The starting design is a 113-residue nanobody modelled against a type II toxin-antitoxin system RelE/ParE family toxin from Haliscomenobacteraceae. Residues are numbered sequentially along each chain, not by an antibody scheme.

The target sequence is: MPTRHILITPAAQAGLTQARDYLNERRDGLGDEFINDFLDVVNPLLSFPDLYPPVRGKIRRGIVNRFRYIFTYIVQDDAIVIARVIHGRTNTEYY

The starting nanobody is: DVQLQASGGGSVQAGGSLRLSCVASQNIFNFYSMGWYRQVPGSQRERVALILWNFIDPAGSVEGRFTISRDNAKNSIYLQMNNLKPEDSAVYYCRARFGKEYWGQGTQVTVSS

The predicted pose of the binder on its target:
């Protein structure tokens, strides 16, 4: 059996925490719904690591559509490495 | 389907400790989000702690008094509860999410003054 695991980097962990906290400030429990949606879009990568399109080199991008967050990841032999979790309307990549 | 069995609840005096266990019916490894929730009658379930692969996200309301952990070899997660207060009294549920959401039966925790 292929035995890839999900590895969430410190930057992605910070992004998840920021998203959860921001959404909870808007409505109780909304951040938990985001975490659930994130899990649902990431989990298929364990079976289909190339599911979401590349954006630069080995970096691929998935979308948490309901909340308009994106995440980036890299496929390694034994891991799916989640590198960033950011809001889709952030202009950080602009500069 | 995943079946979850929670245990370890009971009665304890304030300041005491309890350790809850939740055993899953199949291997728990990096494929599942697992966590603990609690509920008092008349209230919504409150998230207590969550493990999402290598990310641990405890609820702020317990302020570091509770620690979630995982033992993949035993298909189990645990909740170590220290410095218990009467307001921690509730039914505690373990939860797993893998496409579907699965809940255990719950285990009662009662903390007396």
């Amino acid at each position: 059996m292929p035995t890839r695991h999900i590895l969430i980097t410190p930057a992605a962990q910070a992004g998840l925490t920021q998203a959860r906290d921001y959404l909870n400030e808007r409505r109780d429990g909304l951040g938990d719904e985001f975490i659930n949606d994130f899990l649902d879009v990431v989990n298929p990568l364990l079976s289909f690591p190339d599911l979401y399109p590349p954006v630069r080199g080995k970096i691929r991008r998935g979308i948490v559509n309901r909340f308009r967050y994106i995440f980036t990841y890299i496929v390694q032999d034994d891991a799916i490495v989640i590198a960033r979790v950011i809001h889709g309307r952030t202009n950080t990549e602009y500069y | 389907d995943v079946q979850l069995q929670a245990s370890g609840g009971g009665s304890v005096q304030a300041g005491g400790s309890l350790r809850l266990s939740c055993v899953a019916s199949q291997n728990i490894f990096n494929f599942y989000s697992m966590g603990w929730y609690r509920q008092v009658p008349g209230s919504q379930r409150e998230r207590v702690a969550l493990i999402l692969w290598n990310f641990i996200d405890p609820a702020g309301s317990v302020e570091g008094r509770f620690t979630i952990s995982r033992d993949n070899a035993k298909n189990s997660i645990y909740l170590q509860m220290n410095n218990l207060k009467p307001e921690d009294s509730a039914v505690y549920y373990c939860r797993a999410r893998f496409g579907k959401e699965y809940w255990g039966q719950g285990t009662q925790v009662t903390v007396s003054s």

The binder lays CDR2 across a site made of target helices and a strand. Its L52 rests on the target's I35 and L39, its W53 on I6, I8, L39 and V42, and its F55 on Q13 and L16, while its N54 hydrogen bonds to the backbone of I8. Salt bridges join binder D57 to target R20, framework R47 to target D32, and R97 of CDR3 to target D40. Binder R95 hydrogen bonds to target N36.

All structures and binding changes here are computed predictions, not laboratory measurements. Each candidate is made by mutating the best binder so far, called the template, and is compared with it.

Within the binder, W53->Y increases the predicted affinity for the target. The tyrosine covers the same target residues as the tryptophan, I6, I8, L39 and V42, so the contacts alone do not explain the gain. The smaller ring may simply fit this hydrophobic patch more comfortably. This candidate becomes the template.

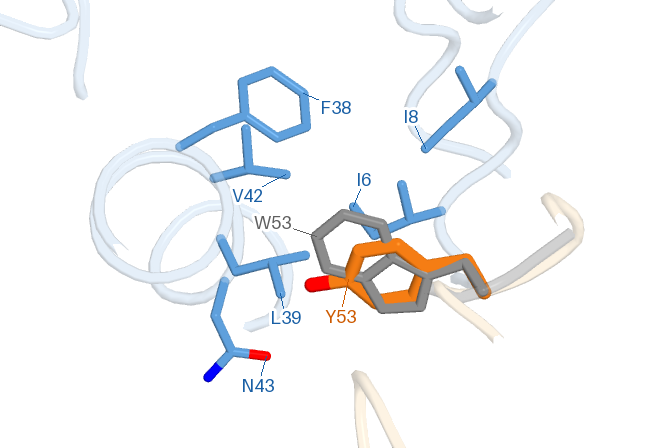
W53->Y beside target I6, I8, L39 and V42, with the old side chain gray, the new one orange and the target's residues blue. Dashes in these pictures mark polar contacts in a single prediction; some don't hold up in repeat predictions, and the text doesn't count them.

Y32->L with N54->L likely makes the binder far looser than the template, and no reliable complex emerges. Binder Y32 in CDR1 had touched target L39 and N43 and hydrogen bonded to D40, while binder N54 lay along L7 and I8, bonding to the I8 backbone. Leucine side chains cannot form hydrogen bonds, but either mutation could be responsible. Both are discarded.

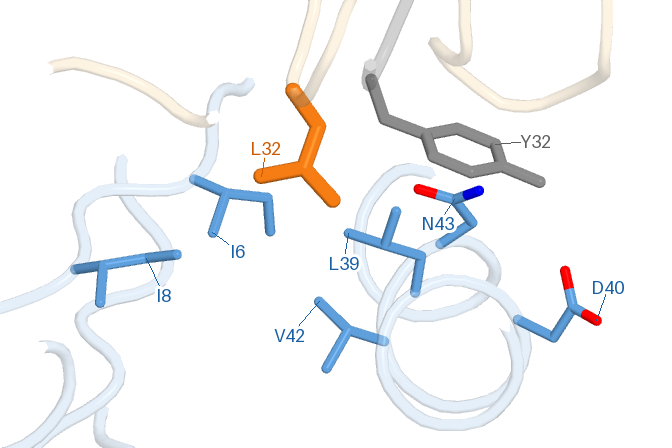
Y32->L near target L39, D40 and N43.

The Y32->S variant looks, in the prediction, like a far better binder than the template. Serine gives up the hydrogen bond to target D40 yet still touches L39 and N43, and binder F29 now reaches target T3. That bond is evidently dispensable, and removing the ring may let CDR1 settle more easily. The template now carries Y53 and S32.

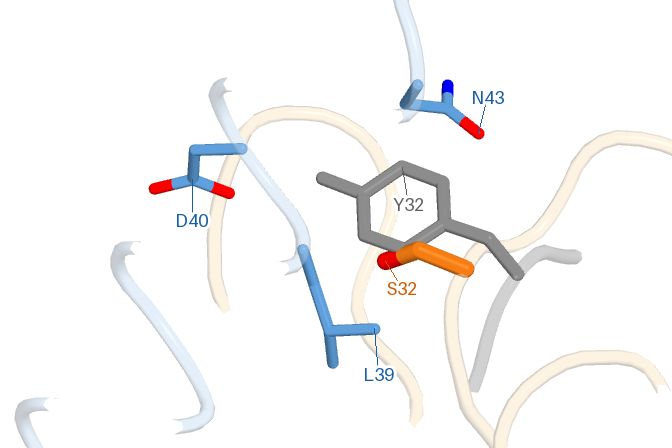
Y32->S with target L39, D40 and N43.

Carrying S32->I, the binder is predicted to underperform the template by a wide margin. Serine sat against target L39 and N43, whereas isoleucine yields no dependable placement. Size alone is an unlikely cause, since tyrosine was accommodated, so the branched, wholly nonpolar side chain may be the problem. Serine stays.

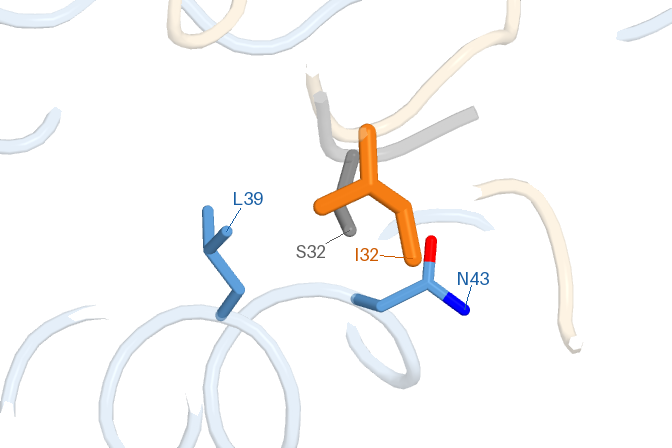
S32->I next to target L39 and N43.

Our model suggests that F55->T with R97->F severely hinders recognition of the target. The pair removes the ring lying on target Q13 and L16 and the positive charge paired with target D40, and the binder finds no convincing position. Either loss could matter, and neither mutation is kept.

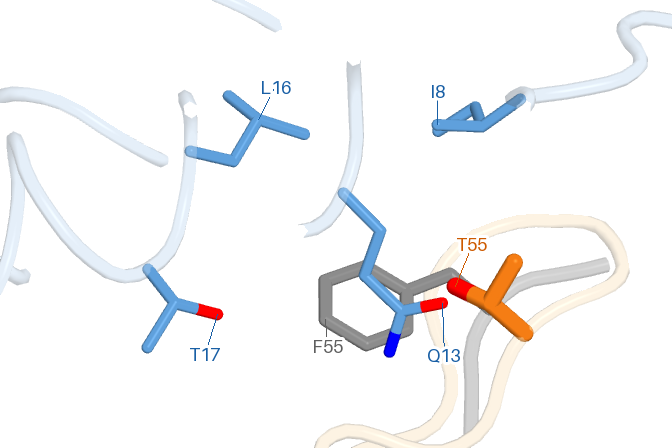
F55->T among target I8, Q13, L16 and T17.

According to the prediction, F55->L alone makes the binder much worse at holding the target. Leucine touches target I8 and Q13 but no longer L16, and binder F29 leaves target T3. Hydrophobic character seems insufficient here without the reach and flat face of the ring. The template keeps F55.

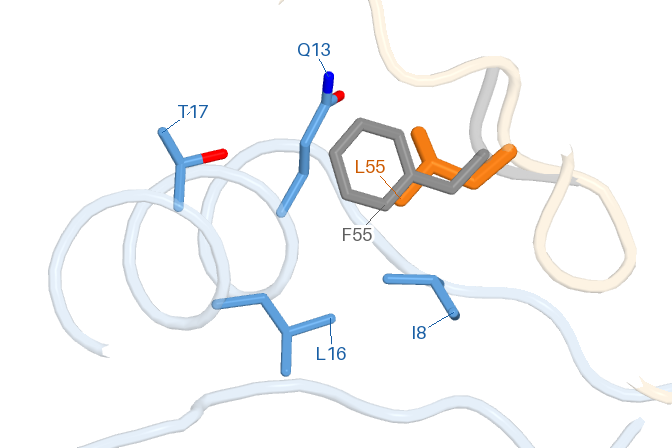
F55->L with target I8, Q13, L16 and T17.

The mutation D57->Y decreases the binder's predicted affinity. Aspartate formed a salt bridge with target R20, while tyrosine merely lies against R20 and I35. Binder F29 gains contact with target H5, but binder N54 loses its packing on I8. The new packing probably fails to repay the lost charge pair, and D57 remains.

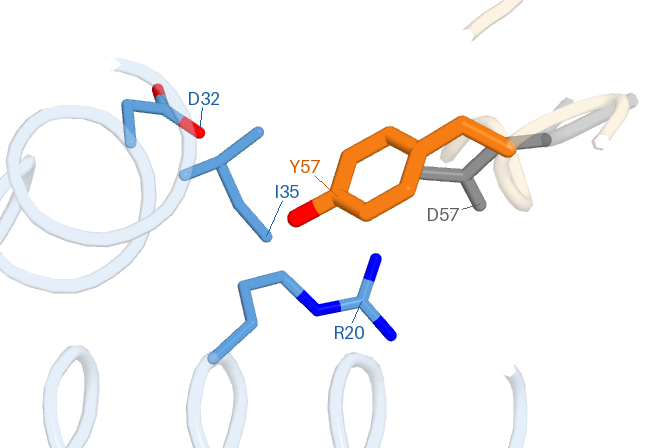
D57->Y beside target R20, D32 and I35.

N30->S with Y53->F is likely to give a looser binder than the template. In CDR1, N30 rested on target L46, and serine only grazes L46 and N43. In the current template, binder Y53 touches target I6 and L39 and hydrogen bonds to N43. Phenylalanine covers I6, I8, L39 and V42 but lacks the hydroxyl for that bond. Either change could explain the decline, and the pair is set aside.

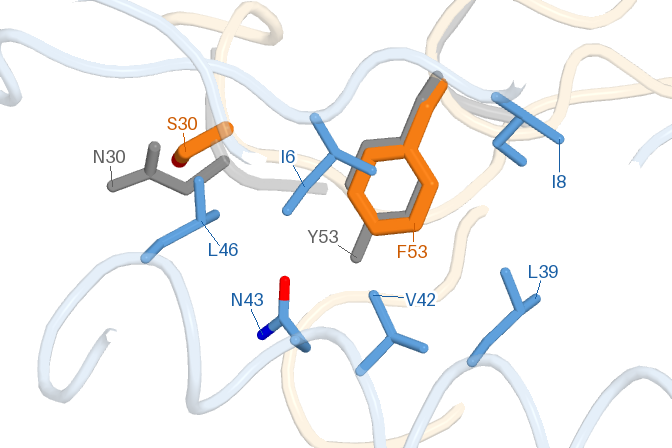
Y53->F and N30->S with target I6, L39, N43 and L46.

The candidate combining N30->F and S32->H is modelled as a far worse binder than the template. Neither new ring keeps a stable hold on the target, so these positions give up their contacts with L46, L39 and N43, and binder F29 slips off target T3. The added bulk may displace CDR1, though the two effects cannot be separated. The template is unchanged.

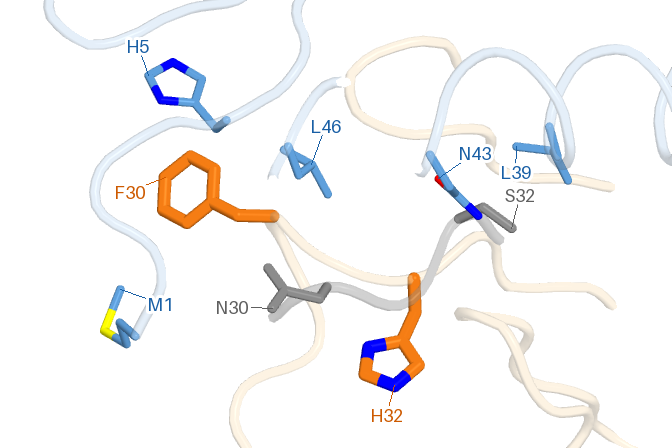
S32->H and N30->F near target L39, N43 and L46.

With S32->D, the binder is expected to underperform the template. Aspartate keeps the contacts with target L39 and N43 and even adds a hydrogen bond to N43. Binder R97 gains contact with L39 as binder L52 loses it. A charge beside hydrophobic L39, and near acidic D40, may cost more than the bond returns. Serine is retained.

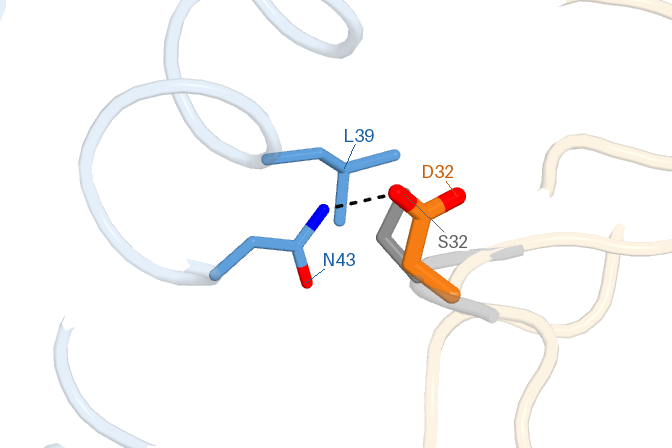
S32->D against target L39 and N43.

The model indicates that L52->W with Y53->V greatly impairs recognition. Tryptophan leaves target I35 and spreads over I6, I8, F38, L39 and V42, taking over the hydrogen bond to N43, while valine touches only I6 and I8. Binder F31 gains a backbone hydrogen bond to N43 and binder F55 meets I35, but binder F29, S32 and N54 lose target T3, L39 and L7, respectively. Moving the ring one position along apparently rearranges the interface without replacing Y53. The candidate is dropped.

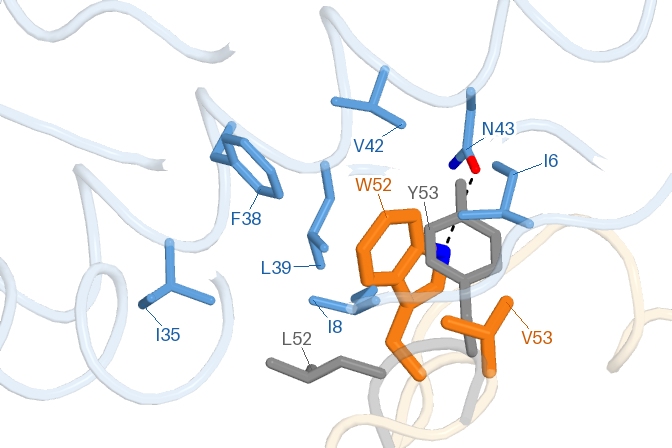
L52->W and Y53->V with target I6, I8, F38, L39, V42 and N43.

By the prediction, Y53->V with D57->N leaves the binder far worse at holding the target, with no trustworthy pose. Valine lacks the ring and hydroxyl that engaged target I6, L39 and N43, and neutral asparagine cannot form the salt bridge with R20. Both losses plausibly contribute, and neither mutation is carried forward.

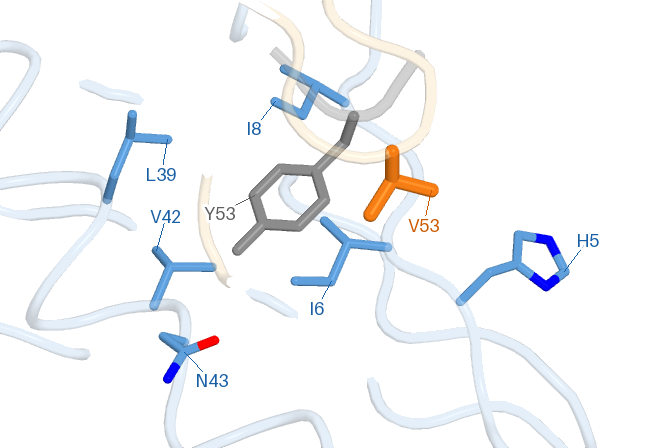
Y53->V near target I6, I8, L39 and N43.

Together, N30->I and F55->S sharply decrease the computed affinity. Isoleucine loses the contact with target L46. Serine touches target I8 and hydrogen bonds to Q13 but abandons L16. Binder P58 picks up Q13, while binder F29 and N54 lose their packing on T3 and I8. The result fits a need for the ring at position 55, although N30->I may share the blame. The template stands.

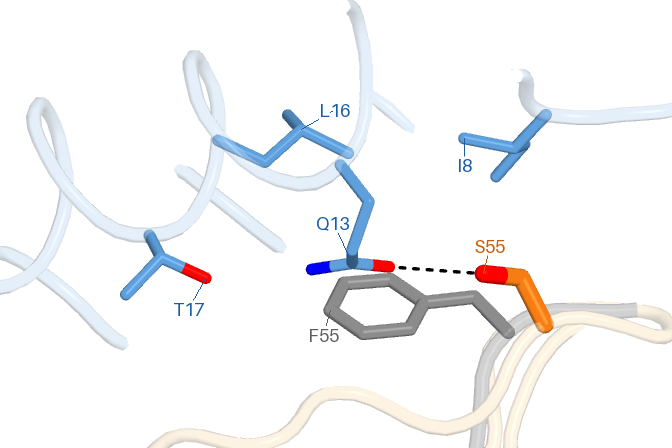
F55->S with target I8, Q13, L16 and T17.

Y53->I likely makes the binder much looser than the template. The contacts with target I6, L39 and N43 give way to a complex the model cannot place with confidence. Since this mutation stands alone, it suggests that a short, branched hydrophobe cannot substitute for the aromatic ring. Y53 is kept.

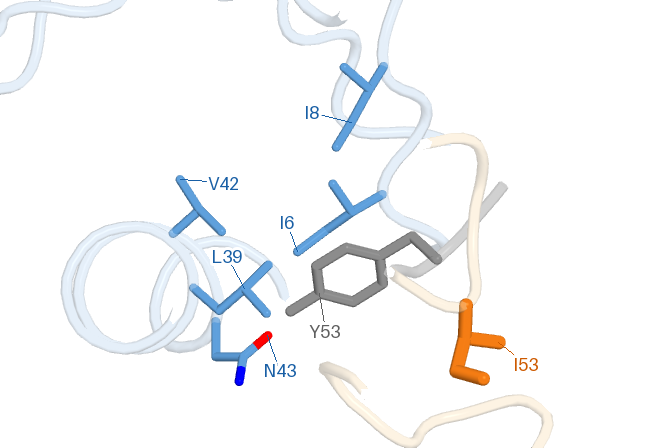
Y53->I beside target I6, L39, V42 and N43.

The variant with L52->M and F98->N looks like a better binder than the template in the model. Methionine keeps target L39 but releases I35, and binder F29 leaves target T3. In CDR3, F98 only brushed target N43, whereas asparagine hydrogen bonds to it. Exchanging a little-used ring for a polar partner is an attractive explanation, but the flexible methionine may also help. Both mutations enter the template.

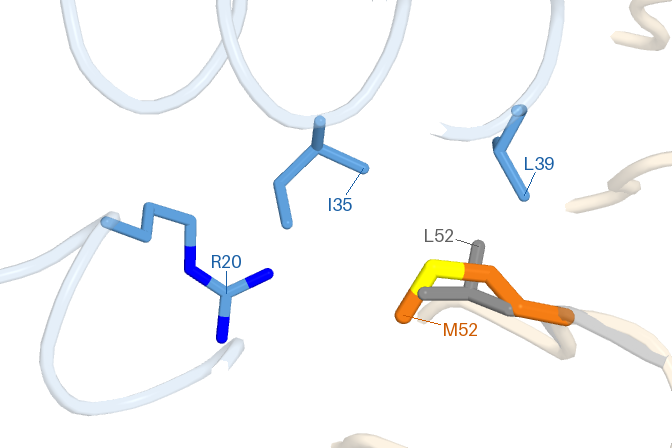
L52->M with target R20, I35 and L39.

Bearing F55->I, the binder is predicted to fall far short of the template. Like leucine before it, isoleucine touches target I8 and Q13 and misses L16. This second isolated mutation strengthens the inference that the ring is needed to span Q13 and L16. Phenylalanine stays.

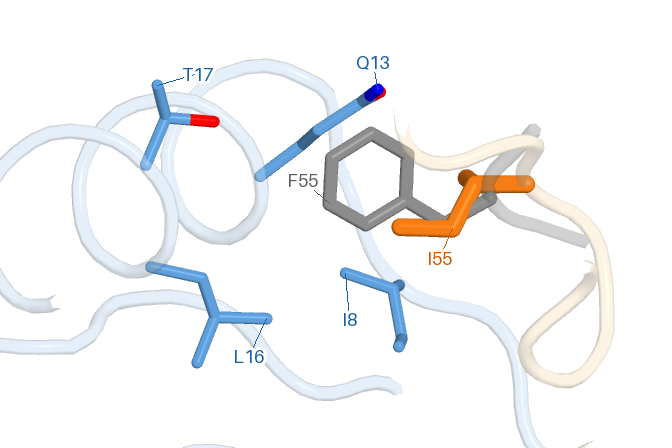
F55->I among target I8, Q13, L16 and T17.

Our model suggests that L50->I has essentially no effect on recognition. Leucine hardly met target R20, and isoleucine makes no lasting contact. Binder R47 loses its packing on R20 and its salt bridge with target D32, which hints that these peripheral contacts contribute little. With nothing gained, the template keeps L50.

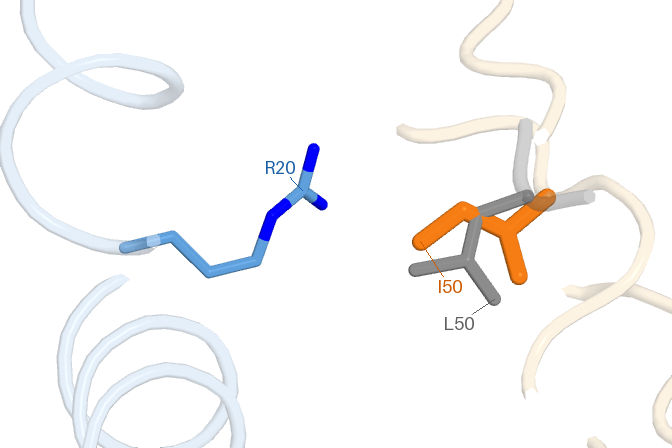
L50->I near target R20.

According to the prediction, Y53->F with R95->I makes the binder far worse at holding the target. Phenylalanine rests on target I6, L39 and V42 without the hydrogen bond to N43, and isoleucine loses the one to N36. Binder R47 shifts its packing from target R20 to D32, and binder M52 reaches I35. The lost polar links probably outweigh this repacking, though their shares are unknown. Both mutations are rejected.

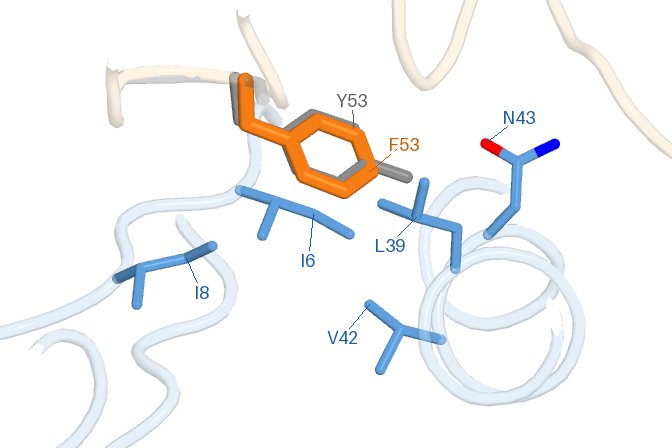
Y53->F with target I6, L39, V42 and N43.

Within the binder, R97->N greatly decreases the predicted affinity. Arginine lay against target N36 and formed a salt bridge with D40, while the shorter, neutral asparagine holds neither. The whole pose shifts: binder S32 leaves target L39 and N43, binder M52 meets I35 and F38, and binder R47 moves away from R20 and hydrogen bonds to N36. R97 thus appears to fix the binder's orientation, and it is retained.

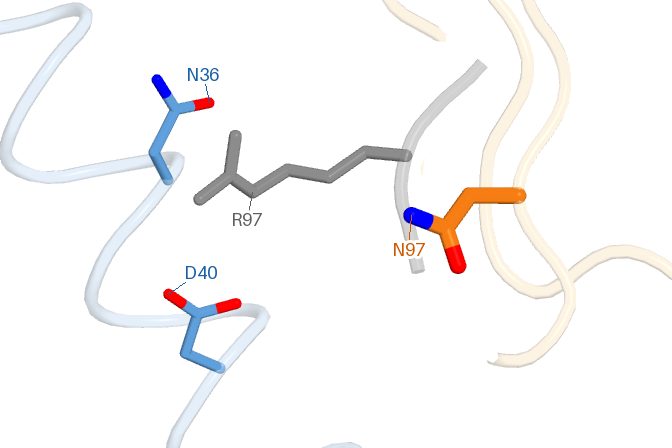
R97->N beside target N36 and D40.

The best design overall carries Y32->S, L52->M, W53->Y and F98->N. It is predicted to bind far better than the starting nanobody, and its interface is modelled with confidence.

Its sequence is: DVQLQASGGGSVQAGGSLRLSCVASQNIFNFSSMGWYRQVPGSQRERVALIMYNFIDPAGSVEGRFTISRDNAKNSIYLQMNNLKPEDSAVYYCRARNGKEYWGQGTQVTVSS

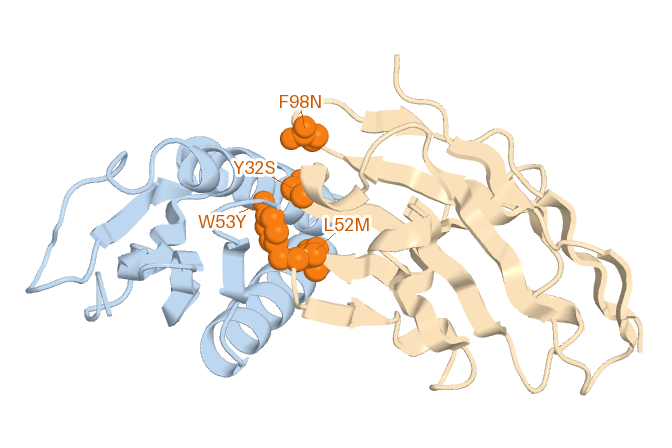
The whole final complex, with the target pale blue, the binder pale orange and the side chains that differ from the start as orange spheres.

Against this target, the predictions favor two aromatic anchors in CDR2: tyrosine at binder position 53, covering target I6 and L39 and bonding to N43, and phenylalanine at 55, spanning Q13 and L16. Around them they favor a small, neutral serine at 32, arginine at 97 opposite target D40, and aspartate at 57 opposite target R20. Methionine at 52, on target L39, and asparagine at 98, bonded to N43, are favored as a pair. Binder N54 and R95, which hydrogen bond to the target's I8 backbone and N36, seem worth preserving, although neither was changed alone.

The predictions disfavor aliphatic or small replacements for either ring, isoleucine or aspartate at 32, and loss of the charges at 57 and 97. They also caution against adding a contact for its own sake, since several candidates gain new packing or a new hydrogen bond and are still predicted to bind less well.